# Nanobody against an archease domain: which side chains suit this surface?

The surface in question was a patch of the archease domain-containing protein from an Acidimicrobiia bacterium. It combined a helix carrying E57, N61, E65, L68 and E72, a strand edge running from V49 to P51 and from R84 to Q91, and loops around D53, G88 and D113. Much of it was acidic, with small greasy spots at V49, P51 and L68. Structures and outcomes alike were computed, not measured, so real binding is unknown.

Target sequence: MDAYRQIAPTVFVAFGVTLPELFEHAASAGFSLVADPATITPTYSWPVVAPGDTMDELLVNWIGELALVAHEEGIVPSFFVVDRLEEGGVQGSLSGLPRDQEDTGGRLHGLTDPKPSIVVVPDGFWAEVHFDHRQ

The binder was a nanobody (VHH), numbered here sequentially along its chain.

Starting binder sequence: QVQLQESGGGLVQPGGSLRLSCAASGRTFNAYYMSWFRQAPGKEREFVAVAKVSNGRTFYADSVQGRFTVSRDDAKNTVYLQMNSLKPEDTAVYYCAIVVRGGPYGPYRYWGQGTQVTVSA

The two are predicted to dock like this:
């Protein structure tokens, strides 16, 4: 199963063998709308933490925090790690390069409706994720 | 806008306790979650704790789990960090932050100015 597959301009199906991998692959999907990850060496890393009550909410808040941290720190991210994922919170990092002043790929603001619903299958987890990407 | 002011820092001996406060003022009606971070000299800022505003759900860094507790006083727009069993490695400037929804460019984070905590014999 591929890490993610684009099914519409801002909509992806993300997959992971584990829930942390699903979160990482969903992040990779969203930020592929901003820049080609192959062109972004993951040189600088920043911690990311978000709260939530359910895995679906945690996925929403994970993507939202990544977008917020990337904007705050001026980073175009290409690599994402989930270190802890449990009831109540998700903790990890994003890595990438400083953003040039030129805005060529727009900005990711997080997920938008419909909210994801993580599907458990024998081989892992998948979710259809709808990104709020603005040019 | 939202302004945050931390207080309650100081010098304490190892094993001691402090309670930090973070008072929020301004347009806080769309507050989503509040966090504590800390930064020791020469080190990167690190996560300490976060709490959802709506229901108080909390999440802690491993290094402080069981020793630190976040609580809220909604009537005062104030979040607290109760720090027990303090260790020298807890020495840092402690910052609170708030994430709000519904800004003109999506969610925003506001930071306080920090309060110094020093744990030393």
């Amino acid at each position: 199963m591929d890490a993610y597959r684009q099914i519409a301009p801002t909509v992806f199906v993300a997959f992971g063998v584990t829930l942390p991998e699903l979160f990482e692959h969903a992040a990779s999907a969203g930020f592929s709308l901003v820049a080609d990850p192959a062109t972004i060496t993951p040189t600088y890393s920043w911690p990311v933490v978000a709260p939530g009550d359910t895995m679906d909410e945690l996925l929403v808040n994970w993507i939202g925090e990544l977008a917020l941290v990337a904007h705050e720190e001026g980073i175009v991210p290409s690599f994402f790690v989930v270190d802890r994922l449990e009831e109540g919170g998700v903790q990890g990092s994003l890595s990438g390069l400083p953003r040039d002043q030129e805005d060529t790929g727009g900005r990711l603001h997080g997920l938008t409706d419909p909210k994801p619903s993580i599907v458990v299958v024998p081989d892992g987890f998948w979710a259809e994720v709808h990104f709020d990407h603005r040019q | 806008q939202v302004q945050l002011q931390e207080s309650g820092g100081g010098l304490v001996q190892p094993g001691g306790s402090l309670r930090l406060s973070c008072a929020a003022s301004g347009r806080t009606f769309n507050a989503y979650y509040m966090s504590w971070f800390r930064q020791a000299p020469g080190k990167e800022r690190e996560f300490v704790a976060v709490a959802k505003v709506s229901n108080g759900r909390t999440f802690y860094a491993d290094s402080v789990q069981g020793r630190f507790t976040v609580s809220r006083d909604d009537a005062k727009n104030t979040v607290y960090l109760q720090m027990n069993s303090l260790k020298p490695e807890d020495t840092a400037v402690y910052y609170c932050a708030i994430v709000v929804r519904g800004g003109p460019y999506g969610p925003y984070r506001y930071w306080g100015q920090g309060t110094q905590v020093t744990v030393s014999a």

In the starting model, binder K52, R57 and R109 formed salt bridges with target acids: K52 with D53 and E57, R57 with D53, and R109 with E65 and E72. Binder F59 lay across the strand edge, Y33 met P51 and E65, and Y32 hydrogen-bonded to N61. Each trial below was built on the running best and compared with it.

## 1. F29→D

Trial 1 replaced F29, in CDR1, with aspartate. Binding by the F29→D variant was predicted to surpass that of the running best, which at this point was the starting design. Neither the phenylalanine nor the aspartate had a lasting contact with the target, and the only recorded shift was that binder F59 lost its contact with target Q91. The contacts therefore don't explain the gain. F29→D was carried forward.

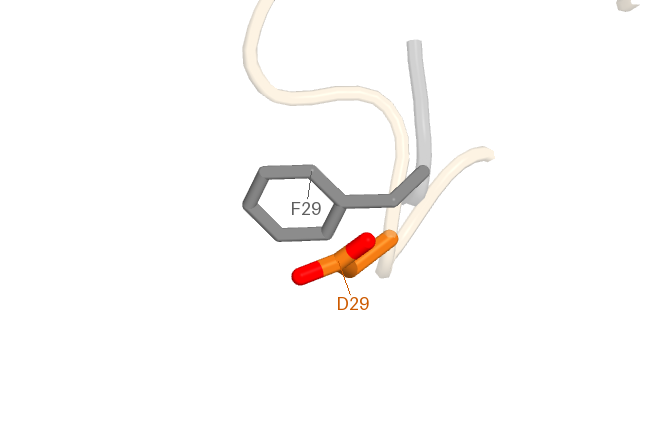
Close-up of F29→D, with the old side chain in gray and the new one in orange; target residues would be blue, but none is close enough to be drawn. The close-ups each come from a single predicted structure, whose polar contacts are dashed; the text counts only contacts that most of the models share.

## 2. N55→M and F59→M

Trial 2 put methionine at two CDR2 positions, N55 and F59. The short version for N55→M with F59→M: likely no change. N55 had hydrogen-bonded to target D53, and M55 kept only a marginal contact there. F59 had covered V49, R84, E86, G88 and G89; M59 still covered R84, E86 and G89, and added V90. Binder R57 swapped its salt bridge with D53 for a backbone hydrogen bond to the same residue. Methionine is also large and nonpolar, which may be why much of the strand contact survived. The running best stayed as it was.

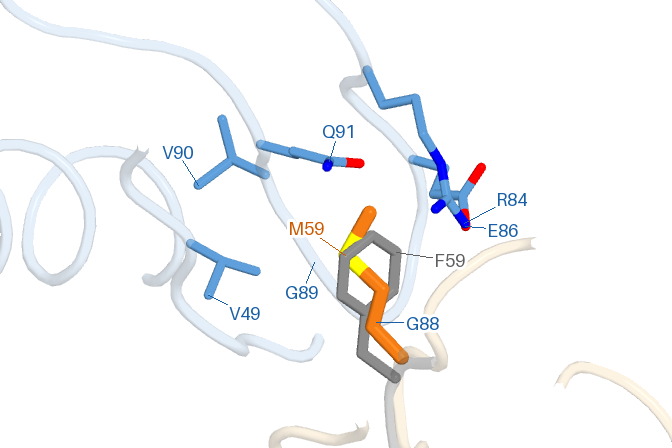
Close-up of F59→M near target residues V49, R84, E86, G88, G89, V90 and Q91.

## 3. K52→E and G106→W

Trial 3 reversed the charge at K52 in CDR2 and put a tryptophan in place of G106 in CDR3. K52→E with G106→W, compared with the running best, was predicted to reduce affinity for the target, and by a large margin. K52 had rested on target P51 and paired with D53 and E57, while G106 had only grazed H109 and R134. The model gave no trustworthy placement for the variant, so its new contacts can't be read. A plausible reason is that glutamate at 52 would face two target acids with the wrong charge, but the bulky tryptophan may be to blame as well. Neither mutation was kept.

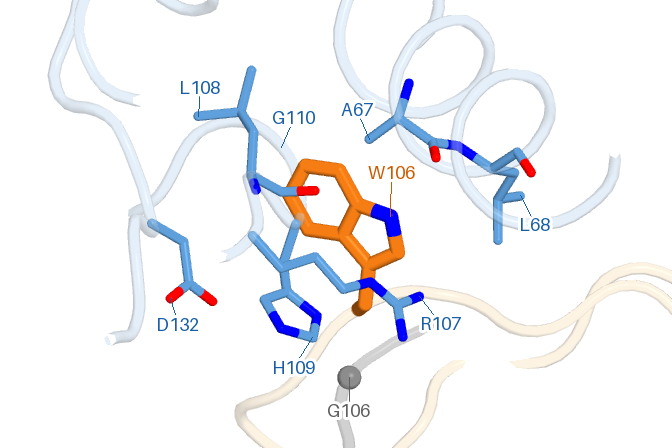
Close-up of G106→W, the variant laid onto the earlier design's pose, near target residues A67, L68, R107, L108, H109, G110 and D132.

## 4. Y32→L

Trial 4 changed Y32, in CDR1, to leucine. Y32→L vs. the running best (predicted binding): advantage to the variant. Y32 had hydrogen-bonded to target E57 and N61 and lain against N61; L32 had no stable contact at all. Elsewhere, binder K52 now touched D53, Y105 reached D132, and the backbone of P104 hydrogen-bonded to T112, while the backbone bond from Y105 to H109 was lost. These new contacts may have made up for the lost ones, though that is only an inference. Y32→L joined F29→D in the running best.

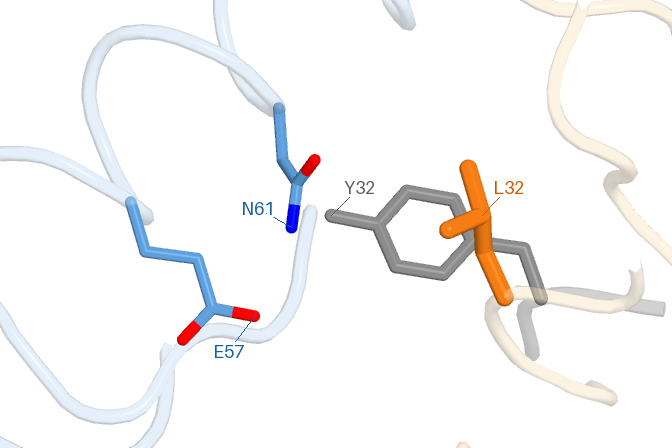
Close-up of Y32→L near target residues E57 and N61.

## 5. Y105→N

Trial 5 swapped Y105, in CDR3, for asparagine. Binding by the Y105→N variant was predicted to trail that of the running best. Y105 had rested on target D132. In the variant, the backbone of N105 hydrogen-bonded to target R107 and H109, but the backbone bonds from P104 to T112 and from G106 to D132 disappeared, as did K52's contact with D53. Asparagine lacks tyrosine's broad aromatic ring, and the new backbone bonds apparently did not compensate. Y105 stayed.

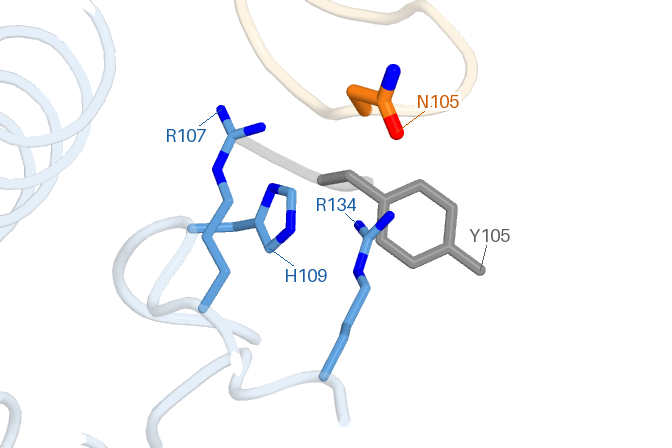
Close-up of Y105→N, the old binder laid onto the new pose, near target residues R107, H109 and R134.

## 6. K52→L and G102→Y

Trial 6 returned to K52, this time with leucine, and changed G102 in CDR3 to tyrosine. The short version for K52→L with G102→Y: likely better binding. K52 gave up its salt bridges with target D53 and E57, and L52 lay against P51, G52 and D53 instead. Y102, like G102 before it, made no lasting contact. Around them, binder R101 gained a salt bridge with D113 and Y33 gained contact with N61, while R57 lost its pairing with E87. Leucine is a natural neighbor for a proline, which may have helped, but the trial can't divide the credit between the two mutations. Both were carried forward.

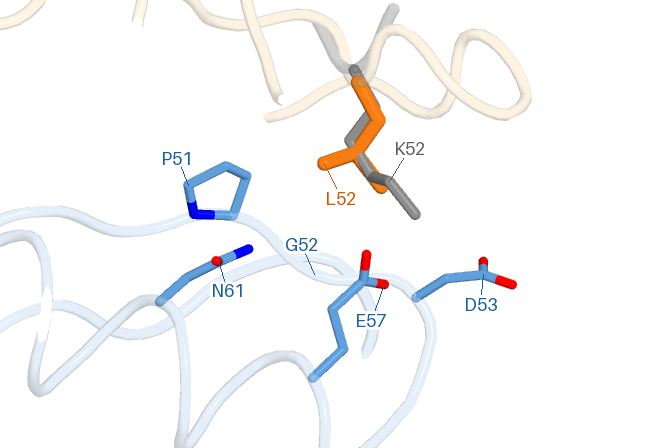
Close-up of K52→L near target residues P51, G52, D53, E57 and N61.

## 7. Y108→I and R109→K

Trial 7 changed two neighbors in CDR3, Y108 to isoleucine and R109 to lysine. Y108→I with R109→K, compared with the running best, was predicted to reduce affinity for the target, again by a large margin. R109 had bridged target E65 and E72 while resting on L68. K109 kept E65 and L68 but lost E72. Y108 had made only slight contact with L68 and R134, and I108 made only slight contact with L68. The missing salt bridge is a likely part of the cost, though this pair alone can't show how much. The running best was unchanged.

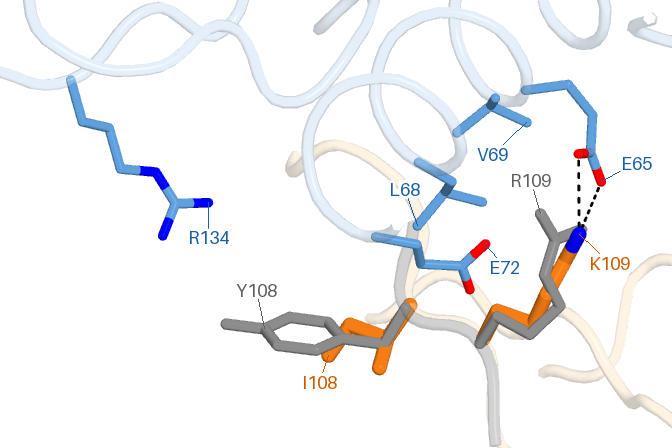
Close-up of Y108→I and R109→K near target residues E65, L68, V69, E72 and R134.

## 8. P107→M and R109→M

Trial 8 placed methionine at both P107 and R109 in CDR3. P107→M with R109→M vs. the running best (predicted binding): a large advantage to the running best. P107 had sat against target G64 and L68, and R109 had held E65 and E72. The variant had no dependable modelled placement, so no replacement contacts can be described. Methionine carries no charge and could not pair with those two glutamates, which fits the loss, although the change at 107 may have contributed. Both mutations were dropped.

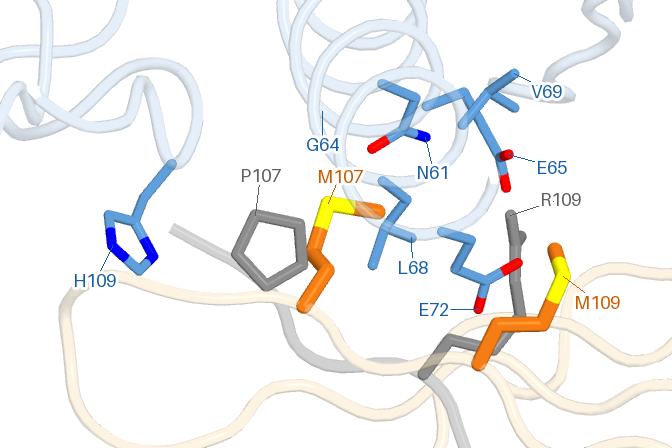
Close-up of P107→M and R109→M near target residues N61, G64, E65, L68, V69, E72 and H109.

## 9. Y105→H

Trial 9 tested histidine at Y105. Binding by the Y105→H variant was predicted to resemble that of the running best. Y105 had made light contact with target L111, T112, D132 and R134, and H105 kept all of these but T112. Histidine is also aromatic, which may be why it stood in for tyrosine when asparagine, tried in an earlier background, did not. With no gain to show, Y105 remained.

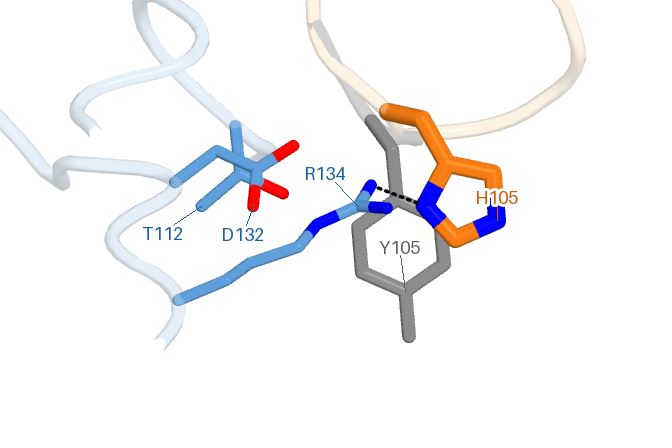
Close-up of Y105→H near target residues T112, D132 and R134.

## 10. Y33→W

Trial 10 enlarged Y33, in CDR1, to tryptophan. The short version for Y33→W: likely worse binding. Y33 had touched target P51, N61 and E65 and hydrogen-bonded to E65. W33 kept P51 and N61 but lost E65 entirely. The salt bridge from binder R101 to D113 and the backbone bond from P104 to T112 went too. The lost polar contact with E65 probably mattered, since tryptophan has no hydroxyl to replace tyrosine's. Y33 was retained.

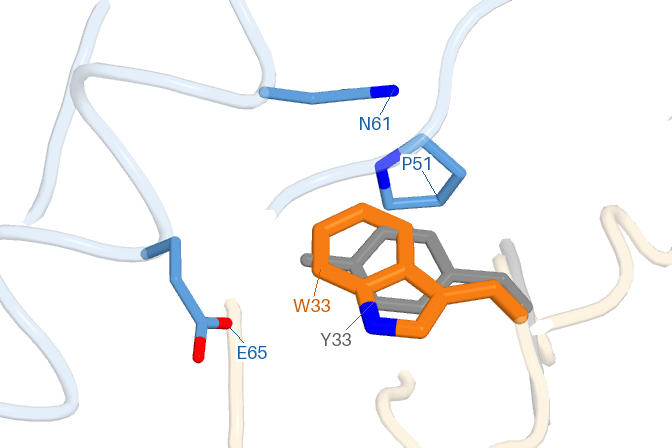
Close-up of Y33→W near target residues P51, N61 and E65.

## 11. R109→K

Trial 11 tested R109→K by itself. R109→K, compared with the running best, was predicted to reduce affinity for the target. As in trial 7, K109 held target E65 and L68 but not E72, and binder W111 also lost its contact with E72. Keeping the positive charge was evidently not enough, perhaps because lysine reached only one of the two glutamates. The loss was plain but smaller than in trial 7, which suggests that Y108→I added to the cost there. R109 stayed.

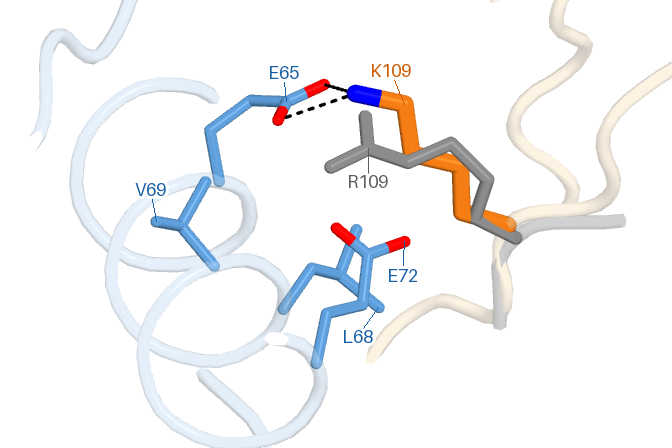
Close-up of R109→K near target residues E65, L68, V69 and E72.

## 12. L52→I and R57→D

Trial 12 combined two CDR2 mutations, L52 to isoleucine and R57 to aspartate. L52→I with R57→D vs. the running best (predicted binding): a tie. I52 still rested on target P51 and G52 but no longer on D53. R57 had paired with D53 and covered G88, whereas D57 placed a like charge near D53. That swap would normally look costly, and the contacts don't explain why it wasn't. The running best stood.

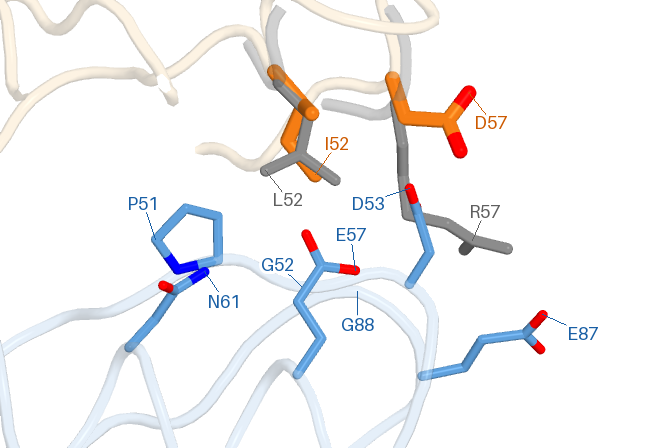
Close-up of L52→I and R57→D near target residues P51, G52, D53, E57, N61, E87 and G88.

## 13. P104→G and P107→R

Trial 13 altered two CDR3 prolines, P104 to glycine and P107 to arginine. Binding by the P104→G, P107→R variant was predicted to be level with that of the running best. P104 had rested on target D113 and made a backbone hydrogen bond to T112; G104 had no lasting contact. P107 had covered G64 and L68, while R107 touched G64 and N61 and hydrogen-bonded to N61. Binder R57 gained a salt bridge with E87 as R101 lost its own with D113. Gains and losses may simply have balanced. Neither mutation was adopted.

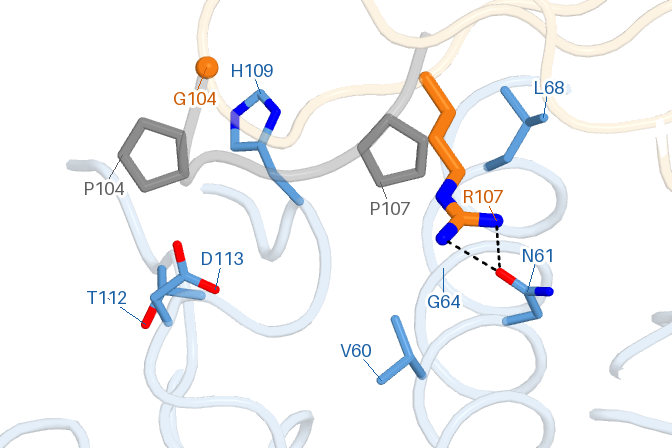
Close-up of P104→G and P107→R near target residues V60, N61, G64, L68, H109, T112 and D113.

## 14. F59→W

Trial 14 replaced F59, in CDR2, with tryptophan. The short version for F59→W: likely no change. F59 had covered target V49, R84, E86, G88, G89 and Q91. W59 kept four of these, losing R84 and Q91, while binder R57 gained a salt bridge with E87. One large aromatic ring seems to have served about as well as another. F59 stayed.

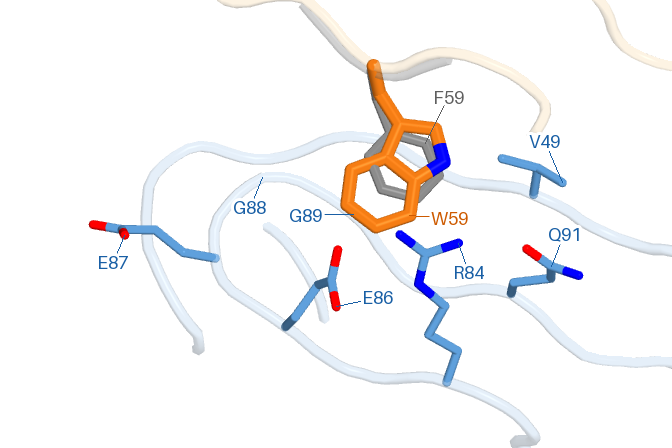
Close-up of F59→W near target residues V49, R84, E86, E87, G88, G89 and Q91.

## 15. V50→T and R109→Y

Trial 15 paired V50→T in CDR2 with R109→Y in CDR3. V50→T with R109→Y, compared with the running best, was predicted to reduce affinity for the target by a large margin. V50 had rested on target P51, and R109 had made its usual salt bridges with E65 and E72. No reliable placement emerged for the variant. Uncharged tyrosine could not replace those salt bridges, a likely factor, but the share due to V50→T is unknown. Both were rejected.

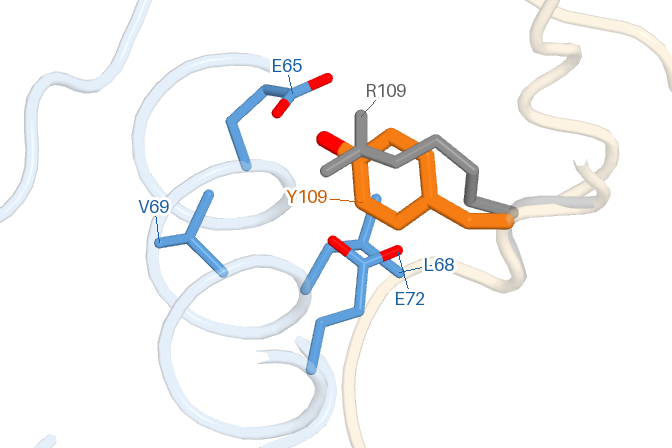
Close-up of R109→Y, the variant laid onto the earlier design's pose, near target residues E65, L68, V69 and E72.

## 16. L52→I

Trial 16 tested L52→I alone. L52→I vs. the running best (predicted binding): a tie. I52 kept target P51 and G52 and lost D53, just as in trial 12. The two side chains are similar in size and equally nonpolar, which fits the result. Since L52→I tied with or without R57→D, the aspartate had added no visible penalty. L52 was kept.

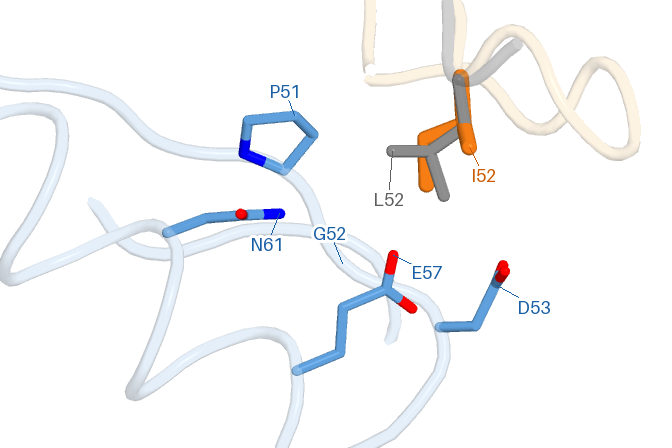
Close-up of L52→I near target residues P51, G52, D53, E57 and N61.

## 17. R101→F

Trial 17 changed R101, in CDR3, to phenylalanine. Binding by the R101→F variant was predicted to fall short of that of the running best. The R101 side chain had hydrogen-bonded to the backbone of target L111 and paired with D113, despite lying near the like-charged K115. F101 merely brushed K115, and binder P104 lost its contacts with T112 and D113. Phenylalanine cannot form a salt bridge, which probably accounts for some of the loss. R101 remained.

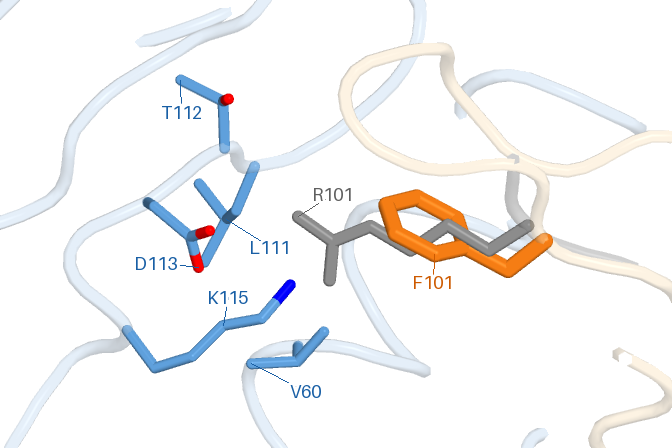
Close-up of R101→F near target residues V60, L111, T112, D113 and K115.

## The final design

The overall best was the design from trial 6, carrying F29→D, Y32→L, K52→L and G102→Y. It was predicted to bind far better than the starting design.

Final binder sequence: QVQLQESGGGLVQPGGSLRLSCAASGRTDNALYMSWFRQAPGKEREFVAVALVSNGRTFYADSVQGRFTVSRDDAKNTVYLQMNSLKPEDTAVYYCAIVVRYGPYGPYRYWGQGTQVTVSA

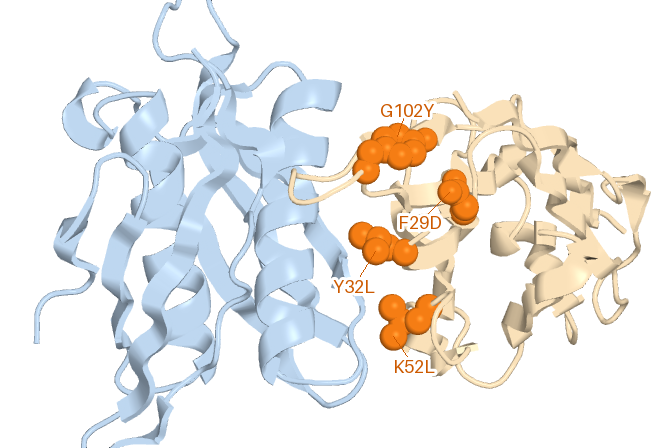
The whole final complex, with the target in pale blue, the binder in pale orange, and the side chains that differ from the start shown as orange spheres.

## What this target wants from a binder

The predictions favor an arginine at 109, between E65 and E72 and against L68. Lysine alone was worse, and methionine and tyrosine did badly, though each of those came with a second mutation. Arginine at 101, facing D113, and tyrosine at 33, touching E65, were each favored over the one replacement tried.

Position 52, over P51, suited leucine or isoleucine. Glutamate there belonged to a pair that failed badly, so it is best avoided, with some doubt. Position 59 wants a large nonpolar side chain along the strand edge: phenylalanine and tryptophan tied, as did methionine alongside N55→M. At 105, tyrosine and histidine were equivalent and asparagine was worse.

Some positions were forgiving. R57 tolerated even a charge reversal, so not every salt bridge in a model is worth defending, and P104 and P107 could change together without visible cost. Leucine at 32 and aspartate at 29 helped without touching the target, a reminder that a contact list doesn't capture everything. The main things to avoid are giving up the arginines at 109 and 101, and trading away Y33's contact with E65 for extra bulk.